# Substitutions in a minibinder against an ssDNA binding protein

The target is a single-stranded DNA (ssDNA) binding protein.

Target sequence: MFKNIQTIDNRIGARITELNPVYDSRKSFYGKAMVLEDGNTIALRSYDTIVAEIKDGKAEVYGTYSMTTMRHIKDFLYQNGFEVGTKKFIEKTYIKG

Starting binder sequence: PPYPMGPPLSPEVEREVIEAFQMLLDQMIASGEARGMSEDDIIDKILDQIGVMYPDEDDDWIMKTVYDFLA

Predicted starting complex, target first:
């Protein structure tokens, strides 16, 4: 579902909610981090890009991203019970080879 | 809770990061690009640029250096 990124925001019925920081020291991501939910899959949109997903209890980060997008990714992972650490740890742990 | 961070910046890199932040902020103000942006948006944009300039340095230490400078 969310692996077809170009159609995610156009789908009728997908729930979109704001990601608010819990792990990060900032008080708001100002609506720039959004969670898209469809069935058993949730995805993170940072700015205009889908950058991560959680499906079947497994987290995947789609690539190497900017410092500010990594802040969004860390909170997304943290709030869903996944281990967080440095950017390098996240890239090693969650990016599929 | 304390979270792991990578290696700290050398004193020289720390100084360079602060100088880069000041230079990039001055450029954004002079160009008018900062107009209509919140303080957090300005900081985020500059942090992303500094991250590109120092791709082998720890992002958390870069952020800490900048926020400590701004405090």

All structures here are computed, so every effect on binding is a prediction rather than a measurement.

## Step 1: E19R

Binder E19, in helix 1, has no lasting contact with the target. Does E19R make a worse binder than the starting design?

No, predicted binding is about the same. R19 also finds no partner, which probably explains why reversing the charge matters little. The starting design remains the template, the best design so far and the basis for the next step.

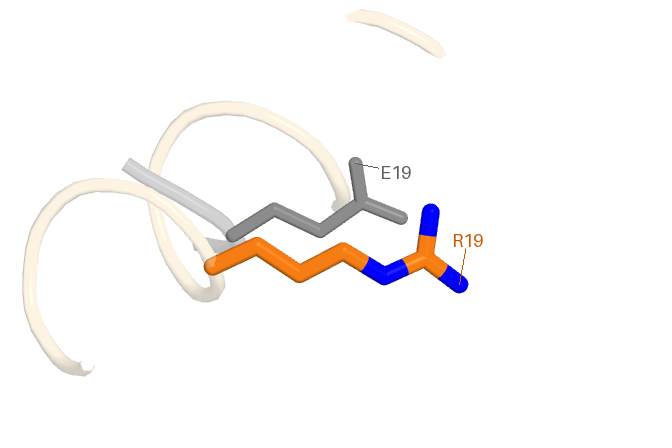
E19R, with the old side chain gray and the new one orange; target residues, blue in close-ups, are too distant to appear. Each close-up shows one of several predicted models, with close polar atoms joined by dashes; some don't hold up in repeat predictions, and the text doesn't count them.

## Step 2: D41E+D44Y+L47I

In binder helix 2, D41 forms a salt bridge with target K32, D44 pairs with target R26 and R71 and touches T68, and L47 rests against target M67. Would D41E+D44Y+L47I bind better or worse?

Far worse, by prediction. The variant cannot be placed reliably on the target. Losing the acid between two arginines is a plausible cause, though the substitutions are not tested separately.

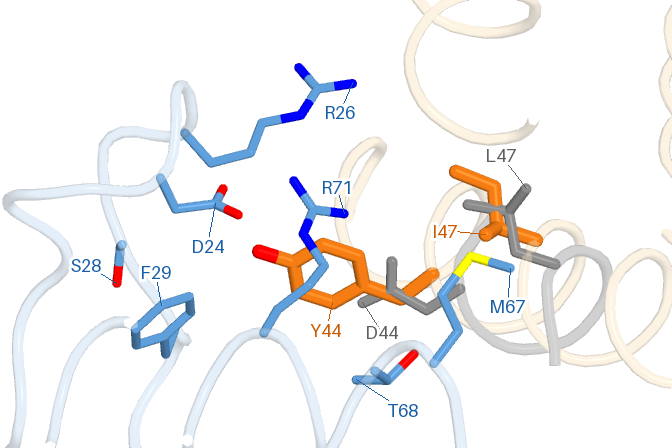
D44Y and L47I, with target residues including R26, M67, T68 and R71.

## Step 3: E19R+Q49M+D56E

Binder E19 and Q49 have no regular target partners, while loop residue D56 grazes target K88. Does E19R+Q49M+D56E tighten or loosen the modelled complex?

Neither; it is essentially unchanged, and the template stays. None of the new residues engages the target, suggesting that the brush with K88 contributes little.

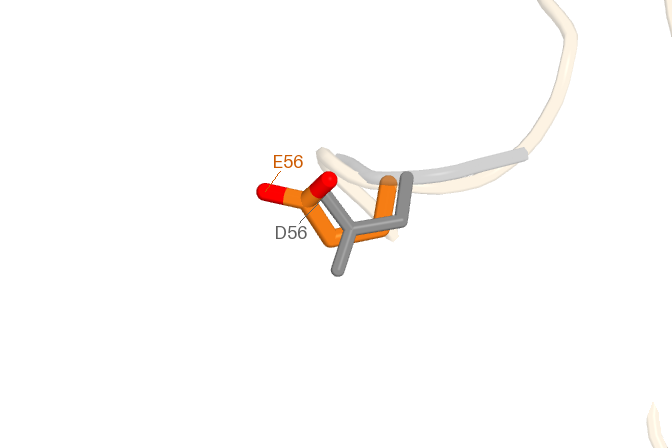
D56E, with no target residue near enough to show.

## Step 4: P1N

P1, at the tip of the binder's opening loop, has no stable hold on the target. Does P1N improve binding?

Yes, predicted binding goes up, and P1N joins the template. N1 makes no lasting contact either, so the contacts do not explain the gain.

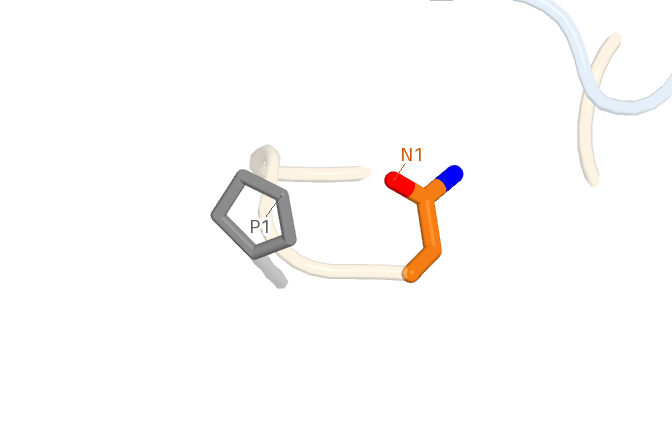
P1N, with the old binder overlaid on the new pose and no target residue within range.

## Step 5: D40N+D48R+M63R

Binder D40 pairs with target R26 and hydrogen-bonds to Y30. Binder D48 lies against target S66 and T68, hydrogen-bonding to T68 and the backbone of M67 and T68. In helix 3, binder M63 touches target M67 and R71. Is the binder worse after D40N+D48R+M63R?

Yes, predicted binding is far worse, with no dependable docking position. Removing two acids and adding two arginines probably suits this positively charged surface poorly.

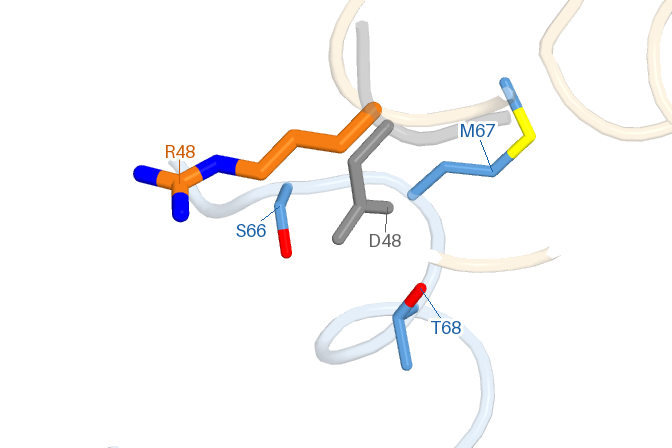
D48R overlaid on the earlier pose, beside target S66, M67 and T68.

## Step 6: E19R

Binder E19 still lacks a target partner in the template carrying N1. Would the E19R variant bind better or worse here?

Neither; the prediction is about the same, and E19 stays. R19 remains unengaged, and binder D48 loses its packing against target S66 at no evident cost.

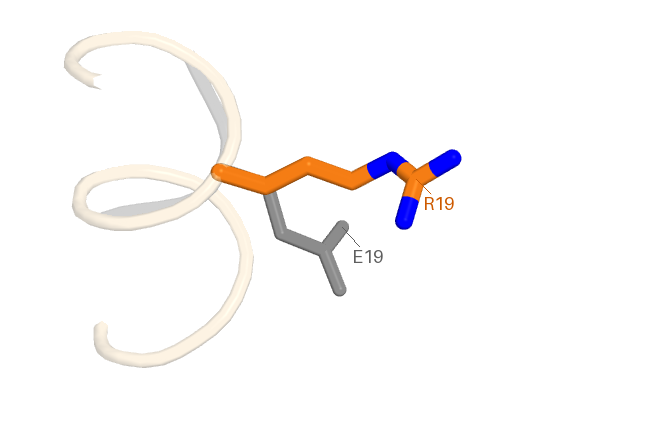
E19R, with no target residue close by.

## Step 7: P4G+D44S+D48H

Binder P4 skims target G85 and T86. Binder D44 bridges target R26 and R71 and has a backbone hydrogen bond with T68, while binder D48 bonds to target M67 and T68. Does P4G+D44S+D48H tighten or loosen the complex?

It greatly loosens the modelled complex, leaving the binder's placement uncertain. Serine and histidine lack the aspartates' negative charge, a likely cause, although glycine may also make the loop floppier.

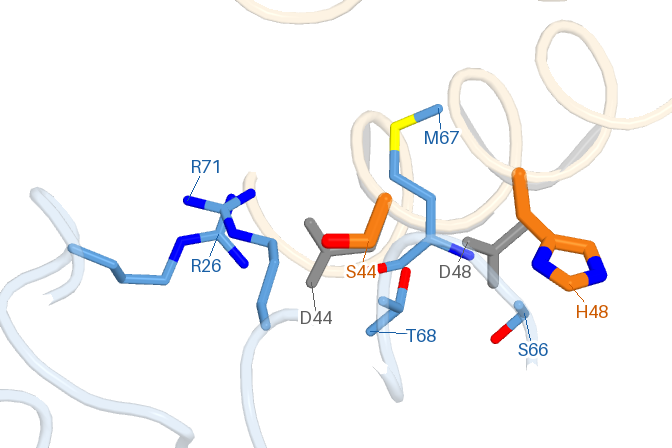
D48H and D44S on the earlier pose, with target R26, S66, M67, T68 and R71.

## Step 8: Y3K+D44P+D60G

Binder Y3 leans on target Y23, binder D44 pairs with target R26 and R71, and binder D60 pairs with target K74. Does Y3K+D44P+D60G help binding?

No, predicted binding falls sharply, and no trustworthy arrangement emerges. Besides removing an aromatic ring and two acids, these substitutions put proline in helix 2 and glycine in helix 3, which may destabilize both.

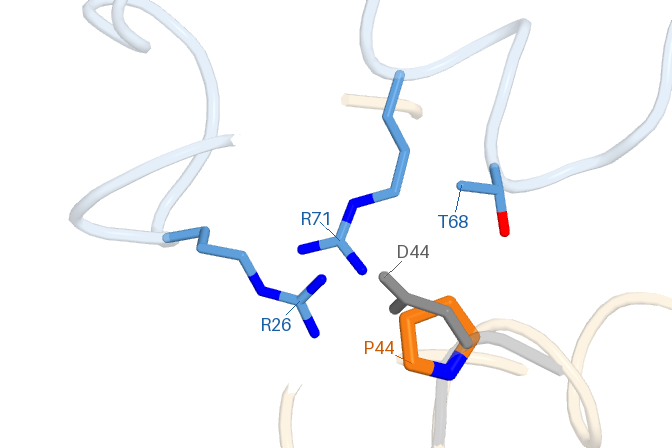
D44P on the earlier pose, near target R26, T68 and R71.

## Step 9: Y3H+P4K+G6K

In the binder's opening loop, Y3 meets target Y23, P4 grazes target G85 and T86, and G6 grazes T86 too. Does Y3H+P4K+G6K leave the binder worse than the template?

Yes, far worse in the model. H3 and K4 keep no regular contacts, and K6 sits near target K88. Lost packing and repulsion between lysines probably both contribute.

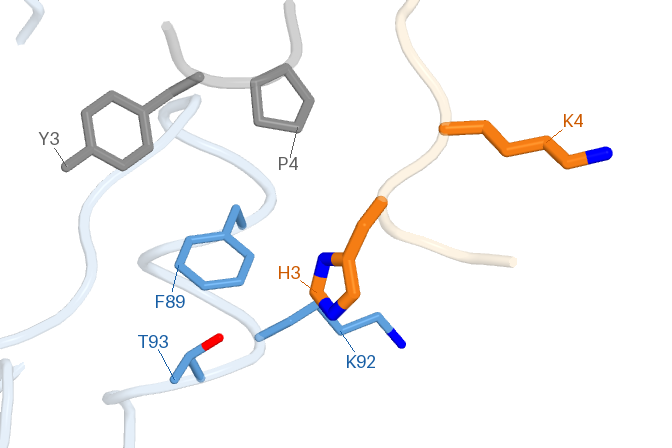
Y3H and P4K, with the old binder overlaid on the new pose, and target F89, K92 and T93.

## Step 10: I18R+Q49M+W61E

Binder I18, Q49 and W61, one in each helix, have no persistent target contacts. Would I18R+Q49M+W61E bind better or worse?

Worse; expected binding drops steeply. The new residues are equally unengaged, so contacts offer no explanation. Since Q49M is tolerated in step 3, the likelier problem is that charges replacing hydrophobic I18 and W61 disturb the binder's own fold.

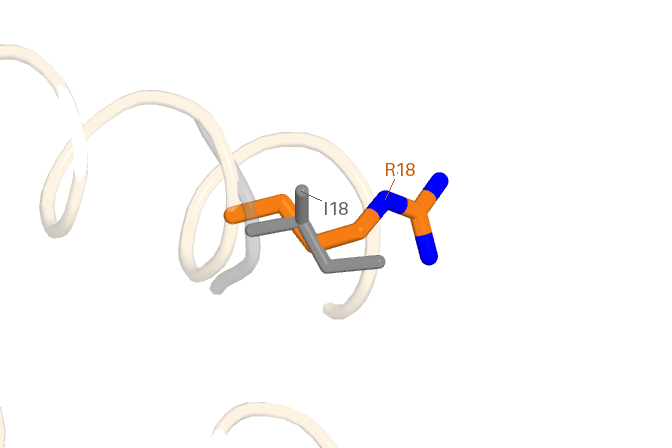
I18R, with no target residue close enough to draw.

## Step 11: D59M+M63D+Y67W

Along binder helix 3, D59 touches target M67, M63 lies against target M67 and R71, and Y67 hydrogen-bonds to target R26 and R71. Does D59M+M63D+Y67W tighten or loosen the complex?

It tightens the modelled complex, and all three substitutions enter the template. M59 nestles among target M67, M70, K74 and K87, and D63 forms salt bridges with target R26 and R71. W67 only brushes R26, while binder D40 and D41 lose their bridges to target R26 and K32. The new packing and charge pairing together seem to outweigh those losses.

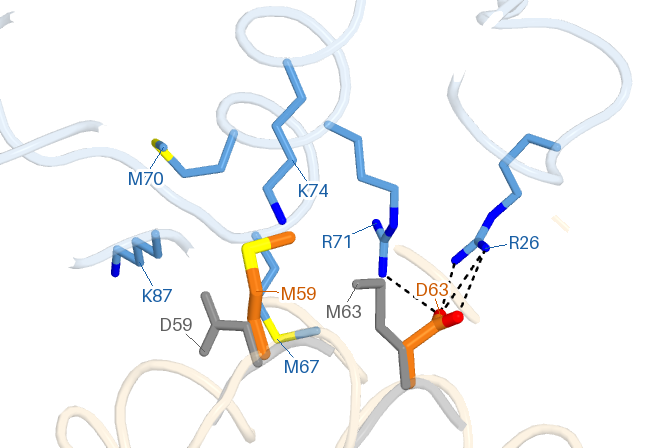
D59M and M63D, with target R26, M67, M70, R71, K74 and K87.

## Step 12: D58A

Binder D58, in the loop before helix 3, makes only glancing contact with target T86. Does D58A improve binding?

No, predicted binding is much worse, and the binder has no reliable placement. So faint a contact hardly explains this. The aspartate may cap the start of helix 3 or add to the attraction for a basic surface; alanine does neither.

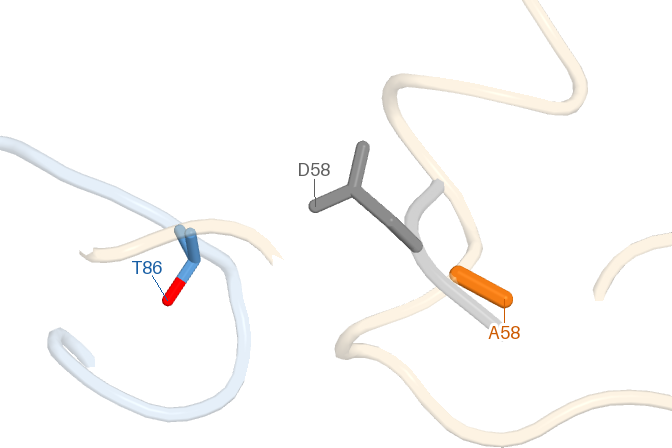
D58A on the earlier pose, beside target T86.

## Step 13: I18V+D63M+W67Y

Binder I18 has no target partner, D63 pairs with target R26 and R71, and W67 skims R26. Is the binder worse after I18V+D63M+W67Y?

No, it is predicted to bind better and becomes the template. M63 again lies against target M67 and R71, Y67 regains its hydrogen bonds to both arginines, and binder D40 and D41 recover their salt bridges. Having this network alongside M59 probably explains the gain, though V18 may contribute.

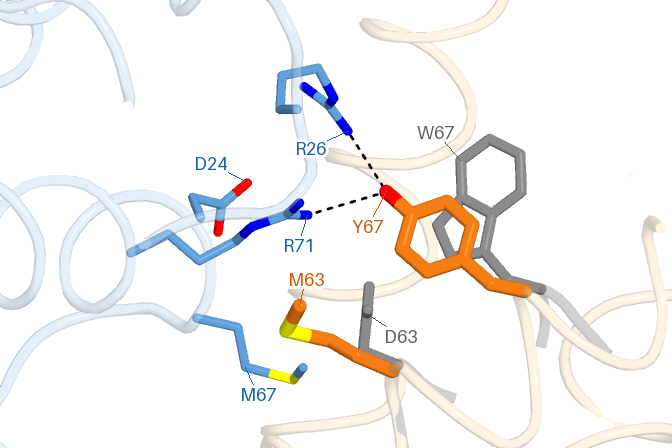
D63M and W67Y, with target D24, R26, M67 and R71.

## Step 14: M5K+M28L+M59D

Binder M5 grazes target T86, M28 in binder helix 1 is unengaged, and binder M59 sits among target M67, M70, K74 and K87. Would M5K+M28L+M59D bind better or worse?

Worse; predicted binding drops. K5 still grazes T86, and L28 gains nothing. D59 keeps target M67 and forms a salt bridge with K87, but gives up M70 and K74. Binder Y3 and P4 also lose their packing against target Y23 and G85. The bridge apparently cannot repay the lost nonpolar contact, although M59D is not isolated here.

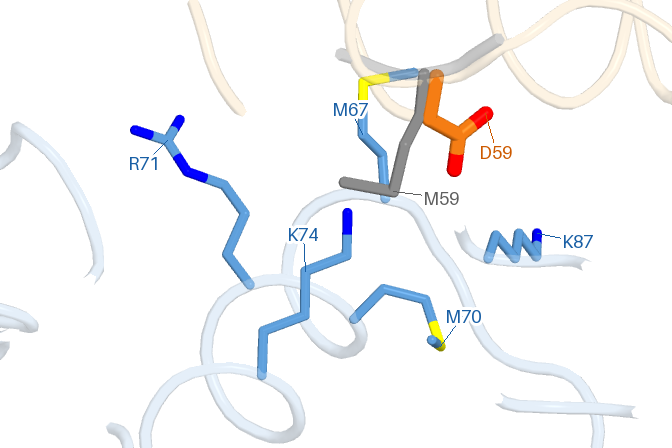
M59D, with target M67, M70, R71, K74 and K87.

## Step 15: Y3V+D44L+M59I

Binder Y3 touches target Y23, binder D44 bridges target R26 and R71, and binder M59 covers the patch around target M70. Does Y3V+D44L+M59I tighten or loosen the complex?

It loosens the computed complex severely, leaving no convincing pose. Leucine cannot pair with arginines, and the shorter, branched valine and isoleucine may not reach their predecessors' partners.

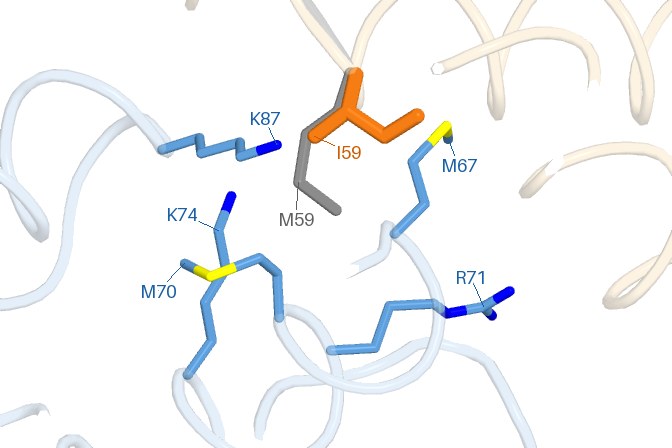
M59I on the earlier pose, with target M67, M70, R71, K74 and K87.

## Step 16: M63F

Binder M63 rests against target M67 and R71. Does M63F make it bind better?

No, predicted binding is far worse. F63 touches the same residues, and binder D48 even adds a hydrogen bond to target S66 and packing against T68, so the contacts do not account for the drop. A rigid, bulky ring may fit poorly where methionine or the smaller aspartate is accommodated.

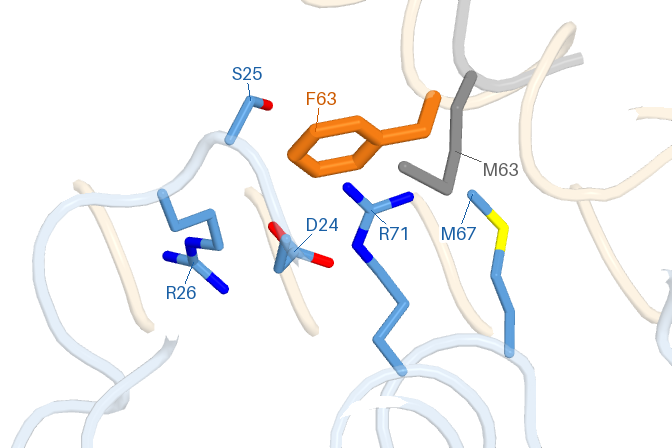
M63F, with target D24, S25, R26, M67 and R71.

## Step 17: D48Y

Binder D48 touches target S66 and hydrogen-bonds to T68 and the backbone of M67 and T68. Is the binder worse after D48Y?

Yes, much worse by prediction, with no credible bound position. A small carboxylate probably suits the exposed backbone NH groups at the start of this target helix. Tyrosine, like arginine and histidine earlier, is larger and lacks that charge.

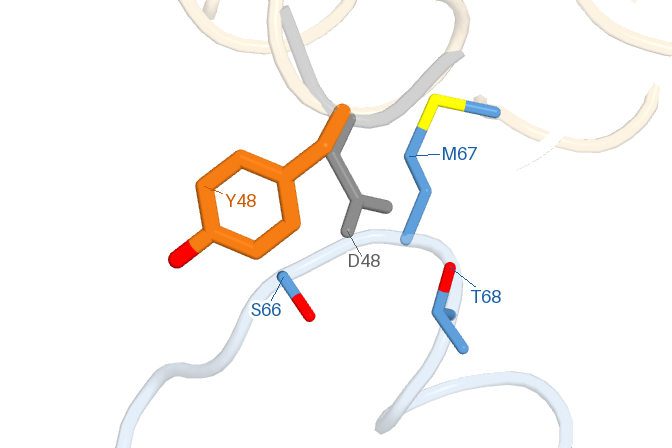
D48Y on the earlier pose, beside target S66, M67 and T68.

## Step 18: Y3K+G6K+M59D

Binder Y3 meets target Y23, binder G6 skims target T86, and binder M59 contacts target M67, M70, K74 and K87. Does Y3K+G6K+M59D strengthen binding?

No, modelled binding falls a long way. K3 loses Y23, K6 approaches the like-charged target K88, and D59 holds only M67 and a salt bridge to K87. Binder P4 leaves target G85, and binder D48 shifts its packing from target S66 to T68. The loss exceeds that in step 14, suggesting that these loop lysines add harm.

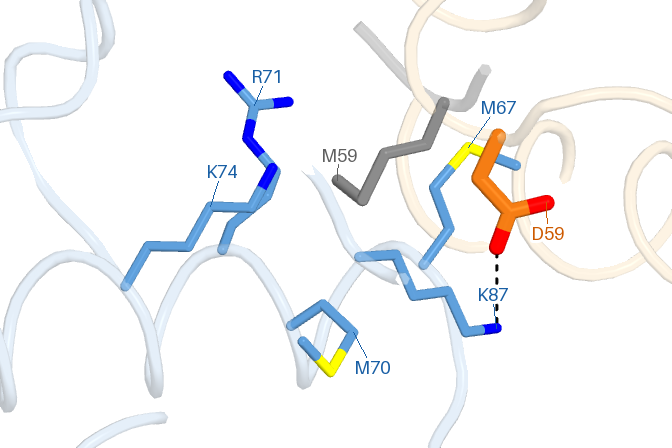
M59D, beside target M67, M70, R71, K74 and K87.

## What does this target want from a binder?

The best design is the template from step 13. It carries P1N+I18V+D59M and is predicted to bind far better than the start, with a confidently modelled interface.

Final binder sequence: NPYPMGPPLSPEVEREVVEAFQMLLDQMIASGEARGMSEDDIIDKILDQIGVMYPDEDMDWIMKTVYDFLA

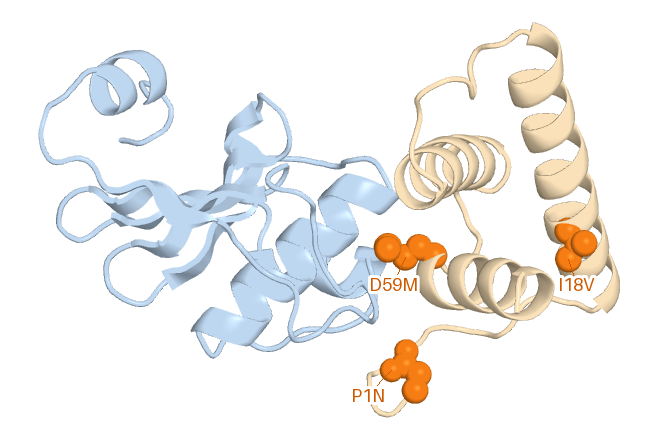
The final complex, with the target pale blue, the binder pale orange and side chains that differ from the start as orange spheres.

The predictions favor an acidic face on binder helix 2. Its D40, D41 and D44 meet the target's basic R26, K32 and R71, while its D48 bonds to the backbone of target M67 and T68. Every variant replacing D44 or D48 fares far worse, though only D48 is tested alone.

On helix 3, they favor flexible, nonpolar methionines at 59 and 63, which join binder L47 and I62 around target M67. Support for M59 comes only from combined substitutions. Nearby, binder D60 pairs with target K74, and binder Y67 hydrogen-bonds to target R26 and R71. In the loops, the predictions favor keeping binder Y3 against target Y23 and binder P4 against target G85. They also favor binder N1 and D58, for reasons the contacts leave open.

The predictions argue against an aromatic ring at binder position 48 or 63, lysines in the opening loop near target K88, and charges replacing the binder's hydrophobic residues at 18 and 61 together.